# Designing a minibinder against a hemerythrin-like protein

The target is a hemerythrin-like metal-binding protein from Desulfovibrio sp. X2, possibly a single domain of it. Its site is mostly helical, with nonpolar side chains, several lysines and a glycine-rich stretch. The binder is a helical minibinder of 89 residues. All structures and outcomes here are computed predictions, and none has been measured.

Target sequence: MGIIKWGPELETGIASVDREHRQLVDTLNELLTAMSGGKGGEVCTTIVGRLNTYAAQHFTAEEKLFADSGYPDTARHADEHRKFTDKAAAFQADCAAGRKFLTMPVAKFLSDWLVNHIQGQDMQYVSYLKAKGAR

Starting binder: MTEEETFETLEKMGKPADKIMGPKEFEKLAFKLQFDEDFTEKELRELLDKIPVESEEQRAALEELKRIAVEFLRELKKERAKKKKKKSQ

This is the structural model for those sequences.
């Protein structure tokens, strides 16, 4: 059972986007579950490394869809993606340095960010794509 | 609460916590405070009161940890109440 609840409110209706979002949620939930049991420090470096890889792949694909579709809010989405990526990279460095209790606020931030990003900005983009006859 | 303010508070809690619990136990406490929105001040006090203390130094550390953690929980609950109020409007 995951700390971030996956459900209809996170589903965009675009299968590839939903699959990639689910992968990010599942990866964060793995970390949060470990932290809830006091085991975050043991798994932190590995899980955050996977999170960074998945996020980079997903954001690259999304930004290409923004560019190909002419989505007018592309720059703001890219800025939000960069904020996440910067935070996740700092998180990975903290894990590698062994500062595990200092990583808890960052884990909370990334969790809240991901849910808010999907429910807000990504849903707006999906609506735009549907109006233009999605690719 | 800003991420920096949260970090500073957890650092302040960590000092007394080091004298009376292990790092795994502190991580679980920090997780409950930040992620368990149903966690109550009564439950927090009960959890901390179960910690065995063997010295005056440990007893003082427990009281310091309780003060900081209760204050932190109250701050978090204020923020959560503000969020619920904004969503319902």

Each step edits the binder and is compared with the running best, which is initially the starting design.

## Helix 2 and the glycine-rich stretch

Step 1. Binder Glu3, in helix 1, forms a salt bridge with target Lys87. Binder Glu27, in helix 2, rests against target Met35 and Gly38 and hydrogen-bonds to the Gly40 backbone. Suppose we change glutamate 3 to alanine and glutamate 27 to methionine. Would the binder become poorer?

Result: Yes, it is predicted to be poorer, and it has no reliable placement on the target. Neither new side chain can replace a carboxylate's polar bonds, so either loss could matter.

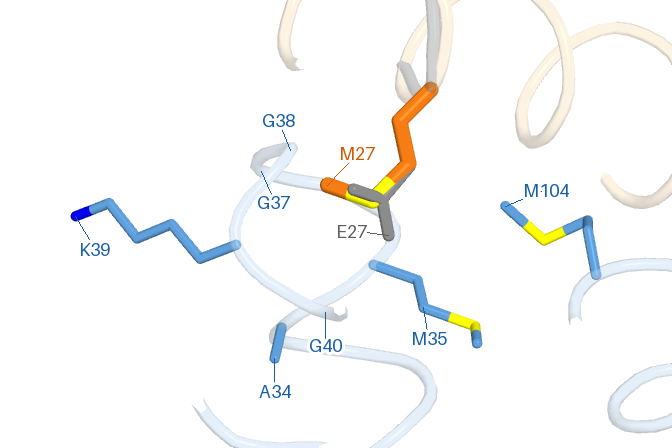
Glutamate 27 to methionine, overlaid on the earlier pose near target Met35, Gly38 and Gly40, with the old side chain gray, the new one orange and target residues blue. Dashes in these pictures mark polar contacts in a single prediction; some don't hold up in repeat predictions, and the text doesn't count them.

Step 2. Binder Leu44 in helix 3 and Leu76 in helix 4 make no consistent contact with the target. True or false: leucine 44 to lysine with leucine 76 to lysine strengthens binding.

Result: False; predicted binding gets weaker, and the docking is uncertain. Contacts do not explain this. The leucines may help hold the binder's helices together, a job that suits charged lysine poorly.

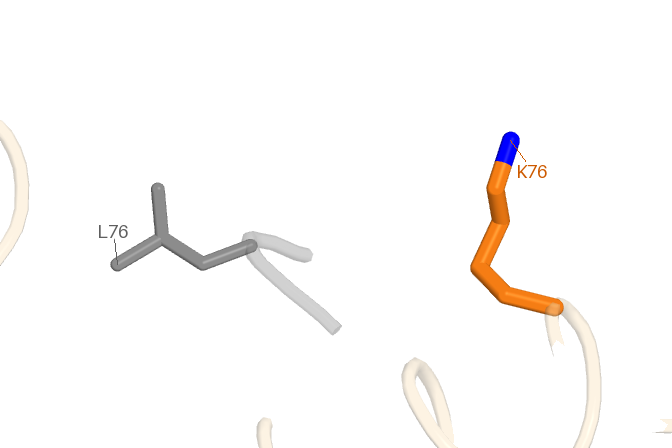
Leucine 76 to lysine, overlaid on the earlier pose, with no target residue near enough to draw.

Step 3. Binder Lys24, in helix 2, touches target Gly38 and pairs with Glu42. Binder Glu27 bonds to the target backbone, and Lys83 in helix 4 grazes target Asp112. Do lysine 24 to serine, glutamate 27 to aspartate and lysine 83 to leucine make a better or a worse binder?

Result: A worse binder, by prediction, with no dependable bound arrangement. Serine cannot form the salt bridge, and aspartate keeps the charge but may be too short to reach the backbone.

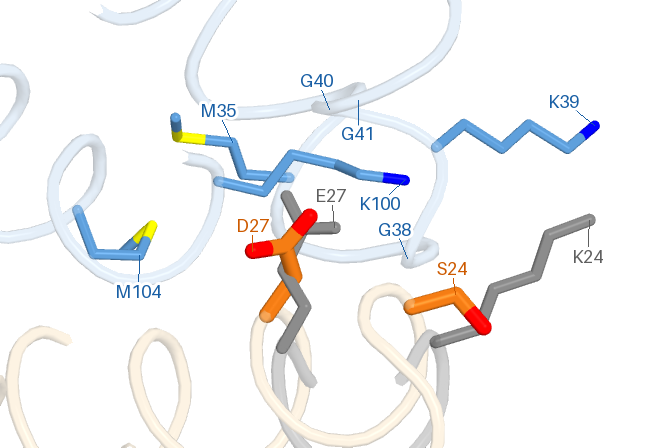
Glutamate 27 to aspartate and lysine 24 to serine, near target Met35, Gly38 and Gly40.

Step 4. Along from Glu27 and its bond to target Gly40, binder Gln34 brushes target Met104, Pro105 and Lys108. Binder Lys83 skims target Asp112. Would swapping in glutamate 27 to arginine, glutamine 34 to arginine and lysine 83 to glutamate improve our hit?

Result: No, it is a predicted setback, and the model cannot place the variant with confidence. Arginine 27 cannot accept a backbone hydrogen bond, and the other edits may bring like charges near target Lys108 and Asp112.

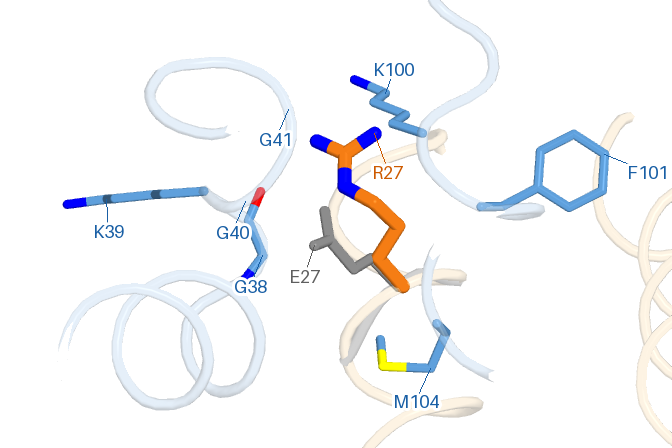
Glutamate 27 to arginine, overlaid on the earlier pose near target Gly38, Lys39 and Gly40.

## The nonpolar face of helices 1 and 2

Step 5. Binder Glu3 pairs with target Lys87, and binder Phe26 in helix 2 lies against target Phe101. What do glutamate 3 to aspartate and phenylalanine 26 to tryptophan do to binding?

Result: They weaken predicted binding and leave the placement in doubt. Aspartate keeps the negative charge, so crowding by the larger tryptophan is a plausible cause, though the edits are not tested apart.

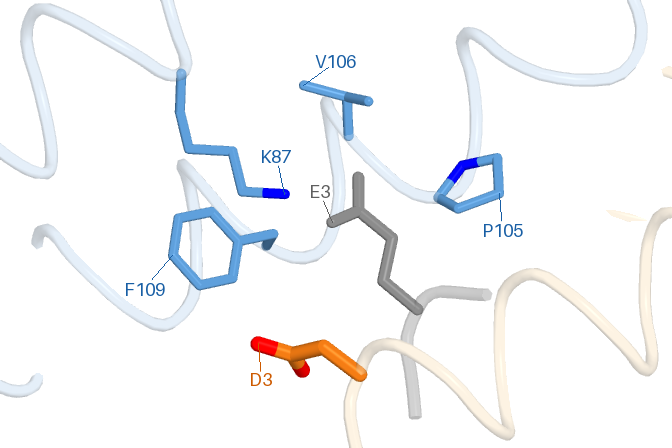
Glutamate 3 to aspartate, near target Lys87, Pro105 and Val106.

Step 6. Binder Leu10, in helix 1, touches target Pro105. Binder Phe31, in helix 2, nestles among target Ile3, Leu32, Met35, Ser36 and Met104. Pick the word for binding after leucine 10 to valine and phenylalanine 31 to leucine: stronger or weaker?

Result: Weaker, the prediction says, with no trustworthy complex. Both replacements are nonpolar but smaller, and may leave gaps against the target.

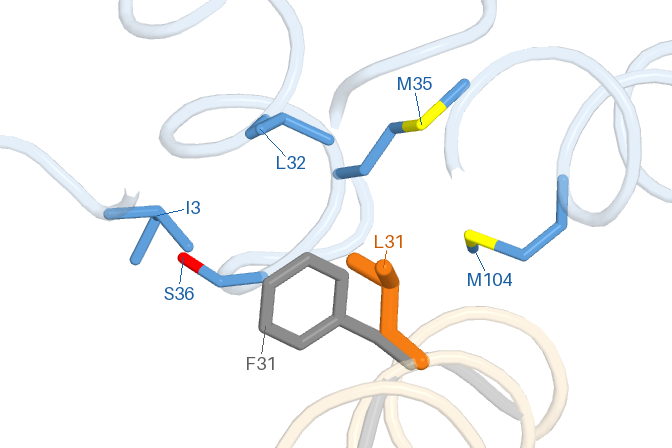
Phenylalanine 31 to leucine, overlaid on the earlier pose among target Ile3, Leu32, Met35 and Met104.

Step 7. Binder Lys28 lies along target Gly37 and Gly38, one helical turn from where Phe31 meets target Leu32 and Met35. Suppose we change lysine 28 to histidine and phenylalanine 31 to leucine. Would the binder become poorer?

Result: Yes, poorer in the model, which finds no convincing fit. The edit shared with step 6 casts suspicion on losing the ring at 31, but histidine may also lie less easily along the glycines.

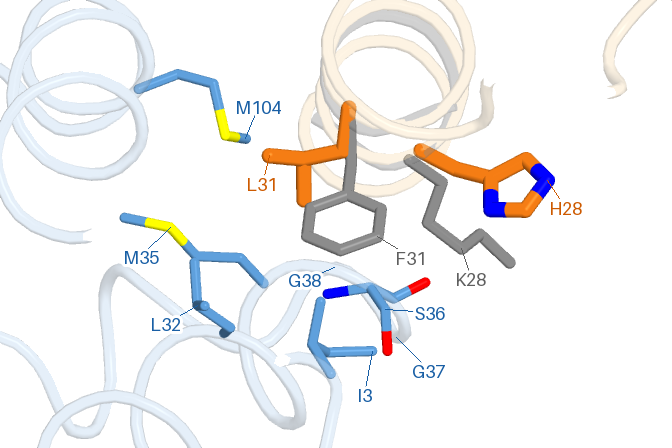
Phenylalanine 31 to leucine and lysine 28 to histidine, overlaid on the earlier pose near target Leu32, Met35, Gly37 and Gly38.

Step 8. Binder Glu11, in helix 1, touches target Phe101, while binder Lys24 and Glu27 bond to target Glu42 and Gly40. True or false: glutamate 11 to leucine, lysine 24 to glycine and glutamate 27 to methionine strengthen binding.

Result: False; computed binding gets weaker, without a settled binding position. Whatever leucine offers beside the aromatic ring, it probably cannot repay the lost polar bonds. Glycine may also loosen helix 2.

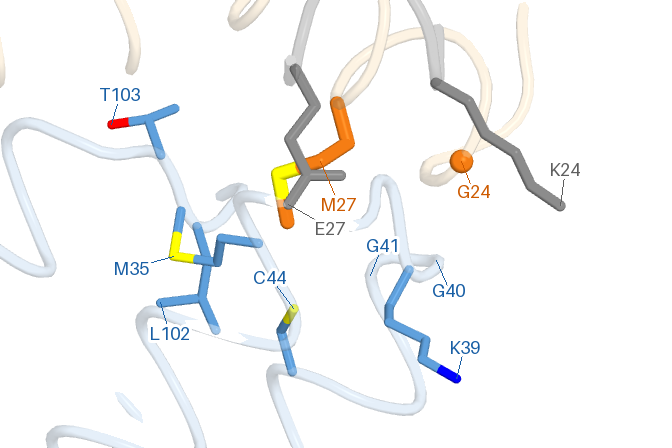
Glutamate 27 to methionine and lysine 24 to glycine, near target Met35, Lys39 and Gly40.

Step 9. Binder Phe7, in helix 1, leans on target Leu102, and binder Phe26 on target Phe101. Could I trouble you to assess whether phenylalanine 7 to methionine with phenylalanine 26 to methionine gives a better or a worse binder?

Result: A better binder, as predicted, and the new running best. Binder Met7 meets target Pro105, while Met26 keeps the contact with Phe101. Binder Leu10 now also reaches target Phe101, and Glu11 shifts to target Leu102. Flexible methionines may let the helices settle more closely than rigid rings allow, though neither edit can be credited alone.

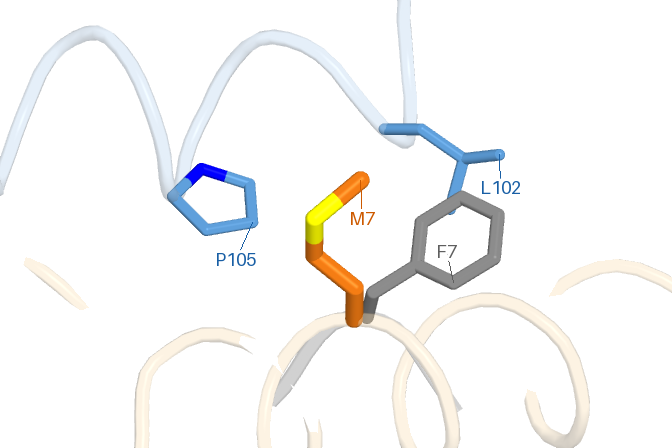
Phenylalanine 7 to methionine, beside target Leu102 and Pro105.

Step 10. Binder Met26 touches target Phe101, and binder Phe31 sits in the patch around target Leu32 and Met35. Would swapping in methionine 26 to isoleucine and phenylalanine 31 to leucine improve our hit?

Result: No, it is a large predicted setback, with the docking unresolved. Leucine again may underfill the patch, and isoleucine, branched near the backbone, may fit less readily than methionine.

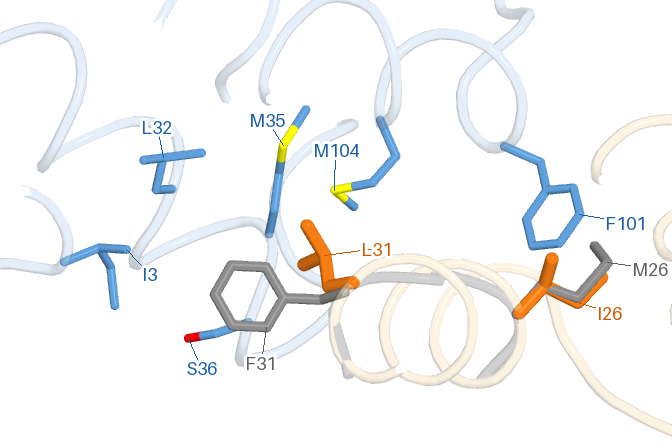
Phenylalanine 31 to leucine and methionine 26 to isoleucine, overlaid on the earlier pose near target Leu32, Met35 and Phe101.

Step 11. Binder Met7 contacts target Pro105, and binder Glu27 now hydrogen-bonds to the backbone of target Lys39 and Gly40. What do methionine 7 to valine and glutamate 27 to leucine do to binding?

Result: They greatly weaken predicted binding, and no credible placement emerges. Leucine cannot make those hydrogen bonds, and valine may fall short of the proline.

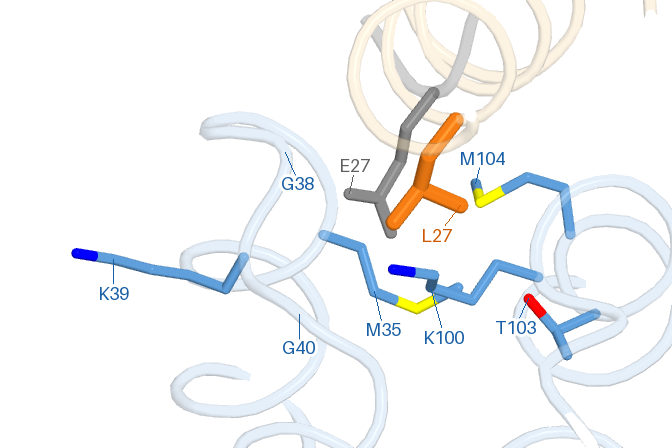
Glutamate 27 to leucine, near target Met35, Lys39 and Gly40.

Step 12. Binder Lys24 touches target Gly38, and Glu27 holds the neighbouring target backbone. Binder Phe35, in helix 2, covers target Leu32, Met104 and Lys108. Pick the word for binding after lysine 24 to valine, glutamate 27 to glutamine and phenylalanine 35 to alanine: stronger or weaker?

Result: Much weaker in the prediction, with no secure fit. Alanine gives up a broad nonpolar contact, and uncharged glutamine probably holds the backbone less firmly. Valine's share is unknown.

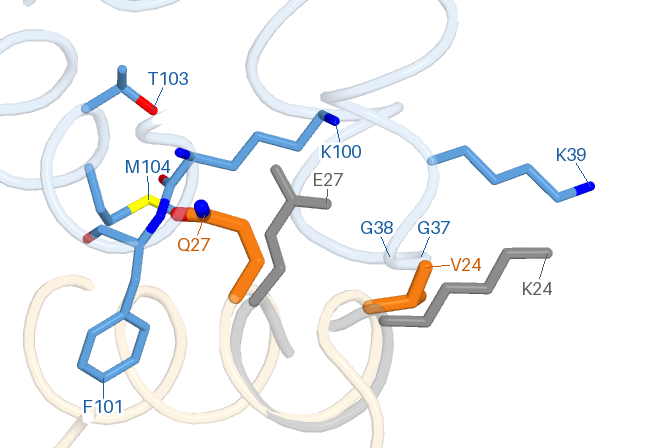
Glutamate 27 to glutamine and lysine 24 to valine, overlaid on the earlier pose near target Gly37, Gly38 and Lys39.

Step 13. Binder Glu11 rests on target Leu102, and binder Lys28 on target Gly37 and Gly38. Suppose we change glutamate 11 to isoleucine and lysine 28 to phenylalanine. Would the binder become poorer?

Result: Yes, far poorer as modelled, and its position is uncertain. The glycines probably offer no pocket for a ring. The earlier contacts suggest no clear reason for isoleucine to hurt.

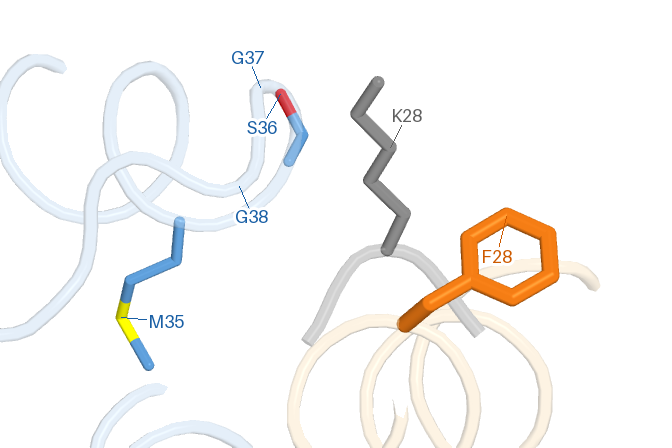
Lysine 28 to phenylalanine, near target Ser36, Gly37 and Gly38.

## Around the target's Phe101 and Glu42

Step 14. Binder Leu10 touches target Phe101 and Pro105, and binder Lys24 touches target Gly38. True or false: leucine 10 to tyrosine with lysine 24 to arginine strengthens binding.

Result: True, predicted binding improves, and this becomes the running best. Binder Tyr10 keeps leucine's contacts and adds target Met104. Binder Arg24 lies along target Gly38 and Lys39 and restores the salt bridge to Glu42, despite the like charge of Lys39. The broader ring and the longer basic side chain may both contribute.

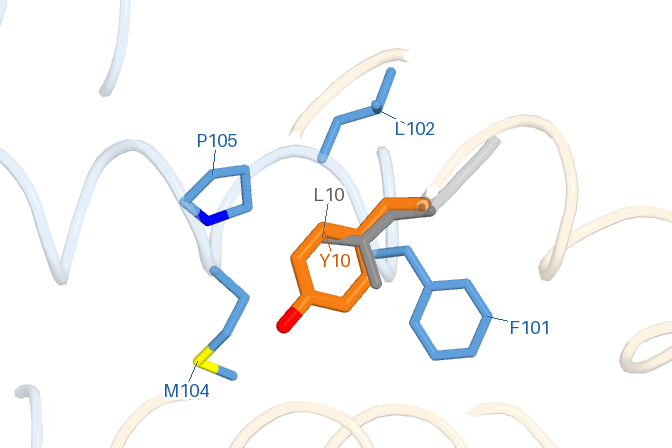
Leucine 10 to tyrosine, among target Phe101, Met104 and Pro105.

Step 15. Binder Arg24 pairs with target Glu42, and binder Phe35 contacts target Leu32, Met104, Ala107 and Lys108. Do arginine 24 to asparagine and phenylalanine 35 to tryptophan make a better or a worse binder?

Result: A worse binder, according to the model. Binder Asn24 still touches target Gly38 and hydrogen-bonds to Lys100, but the salt bridge is gone. Binder Trp35 gains target Ile3 and Ser111 while losing Met104 and Ala107. The new contacts apparently do not make up for the old.

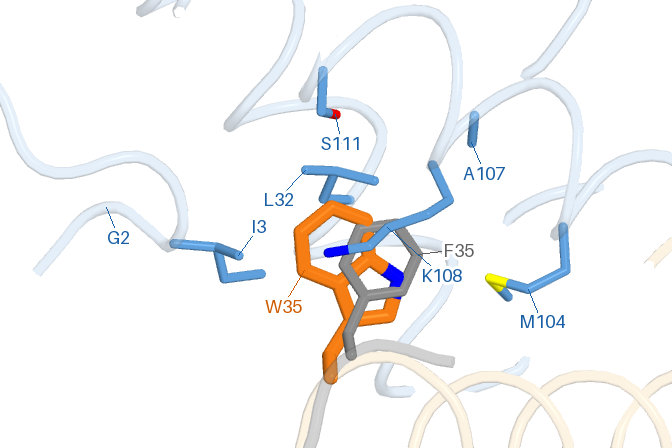
Phenylalanine 35 to tryptophan, near target Ile3, Leu32, Lys108 and Ser111.

Step 16. In binder helix 1, Thr6 touches target Pro105 and Gly14 grazes target Phe101. Binder Pro23, in helix 2, just reaches target Lys100. Would swapping in threonine 6 to alanine, glycine 14 to alanine and proline 23 to aspartate improve our hit?

Result: Yes, it is a predicted improvement, and all three edits carry forward. Binder Ala6 keeps the contact with target Pro105, while Ala14 and Asp23 both meet target Phe101. Alanine favors helices more than glycine or threonine does, so a steadier helix 1 may add to the fuller packing.

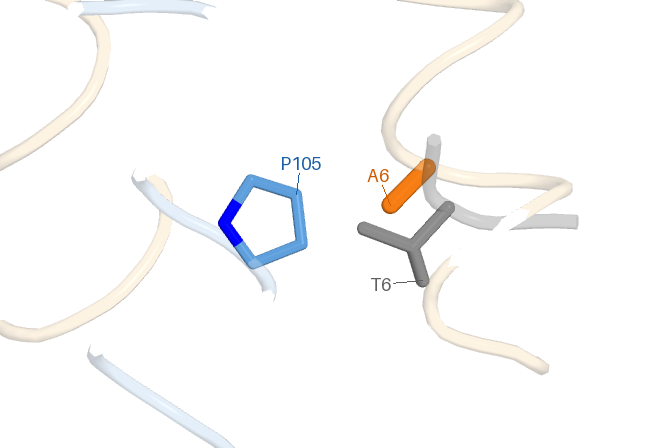
Threonine 6 to alanine, beside target Pro105.

Step 17. Binder Glu3 pairs with target Lys87, Tyr10 covers target Phe101 and Pro105, and Glu11 touches target Leu102. What do glutamate 3 to aspartate, tyrosine 10 to aspartate and glutamate 11 to alanine do to binding?

Result: They sharply weaken predicted binding. Binder Asp3 keeps the salt bridge to target Lys87, and binder Glu4 joins in. However, binder Asp10 retains only target Pro105, Ala11 hardly reaches target Leu102, and Ala14 loses target Phe101. The extra charge pairing seems unable to offset the lost nonpolar packing.

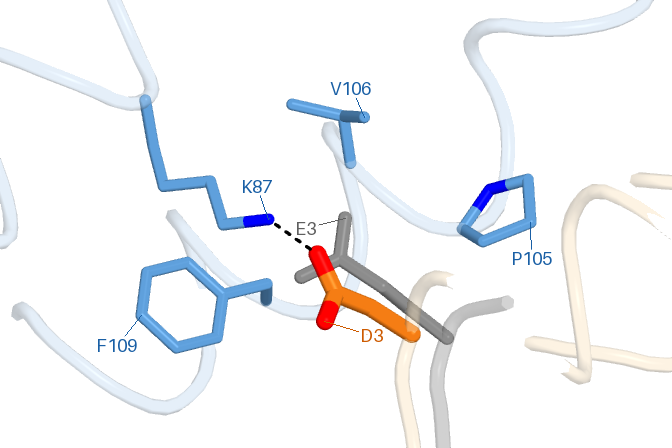
Glutamate 3 to aspartate, near target Lys87, Pro105 and Phe109.

Step 18. Binder Arg24 pairs with target Glu42, and binder Glu27 lies on target Met35 and Gly38 while bonding to the Gly40 backbone. Pick the word for binding after arginine 24 to glutamine and glutamate 27 to serine: stronger or weaker?

Result: Far weaker, by computation. Binder Gln24 touches target Gly38 and hydrogen-bonds to the Gly37 backbone, while Ser27 only skims the surface. Binder Ala17 gains target Phe101, and Asp23 forms a salt bridge with target Lys100. These gains probably cannot replace the bonds to target Glu42 and Gly40.

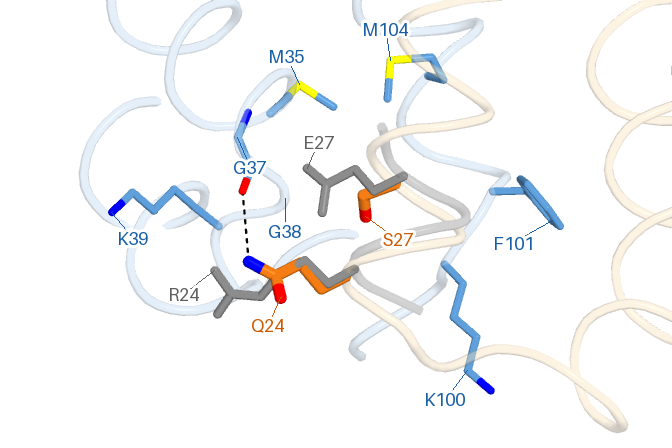
Glutamate 27 to serine and arginine 24 to glutamine, near target Met35, Gly37 and Gly38.

Step 19. Binder Asp18, in helix 1, has no lasting target contact, while binder Arg24 touches target Gly38 and pairs with Glu42. Suppose we change aspartate 18 to proline and arginine 24 to lysine. Would the binder become poorer?

Result: Yes, it is predicted to be much poorer, with no reliable docking. Lysine serves at 24 in earlier designs, so distortion of the binder's backbone by proline is a likely suspect. Losing arginine may contribute too.

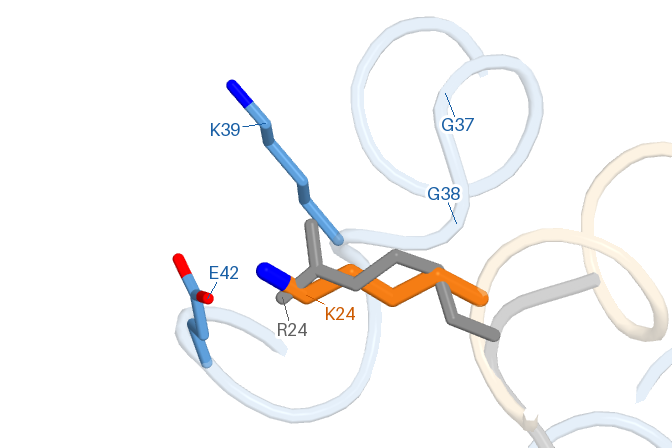
Arginine 24 to lysine, overlaid on the earlier pose near target Gly38, Lys39 and Glu42.

## The whole interface

The overall best is the design from step 16, which also carries the edits of steps 9 and 14. It is predicted to bind far better than the start, and its interface is modelled with confidence.

Final binder: MTEEEAMETYEKMAKPADKIMGDREMEKLAFKLQFDEDFTEKELRELLDKIPVESEEQRAALEELKRIAVEFLRELKKERAKKKKKKSQ

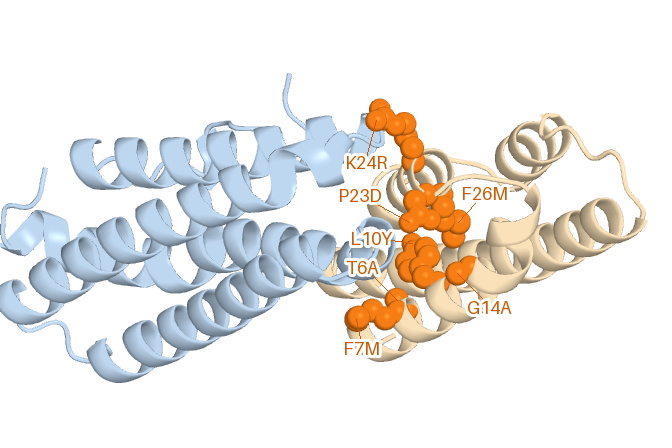
The final complex, with the target pale blue, the binder pale orange and side chains that differ from the start shown as orange spheres.

What does this target want from a binder? Every step combines edits, so preferences at single positions are inferences. The predictions favor close nonpolar packing around target Phe101 and Pro105, using flexible methionines at binder positions 7 and 26, tyrosine at 10 and small alanines at 6 and 14. Binder Asp23 and Glu11 flank this area, touching target Phe101 and Leu102. Phenylalanines at binder positions 31 and 35 cover target Leu32 and Met104, with binder Ala30 and Gln34 also meeting Met104.

On the polar side, the predictions favor binder Glu27 for the target's Gly40 backbone, since every variant replacing it fares worse. They also favor binder Arg24 facing target Glu42, Lys28 along target Gly37, and an acidic residue at 3 facing target Lys87.

They disfavor variants that shrink the binder's side chains at 10, 31 or 35, put tryptophan at 26 or 35, or place a ring at 28. Away from the interface, they argue against charges in place of Leu44 and Leu76, and against proline at 18.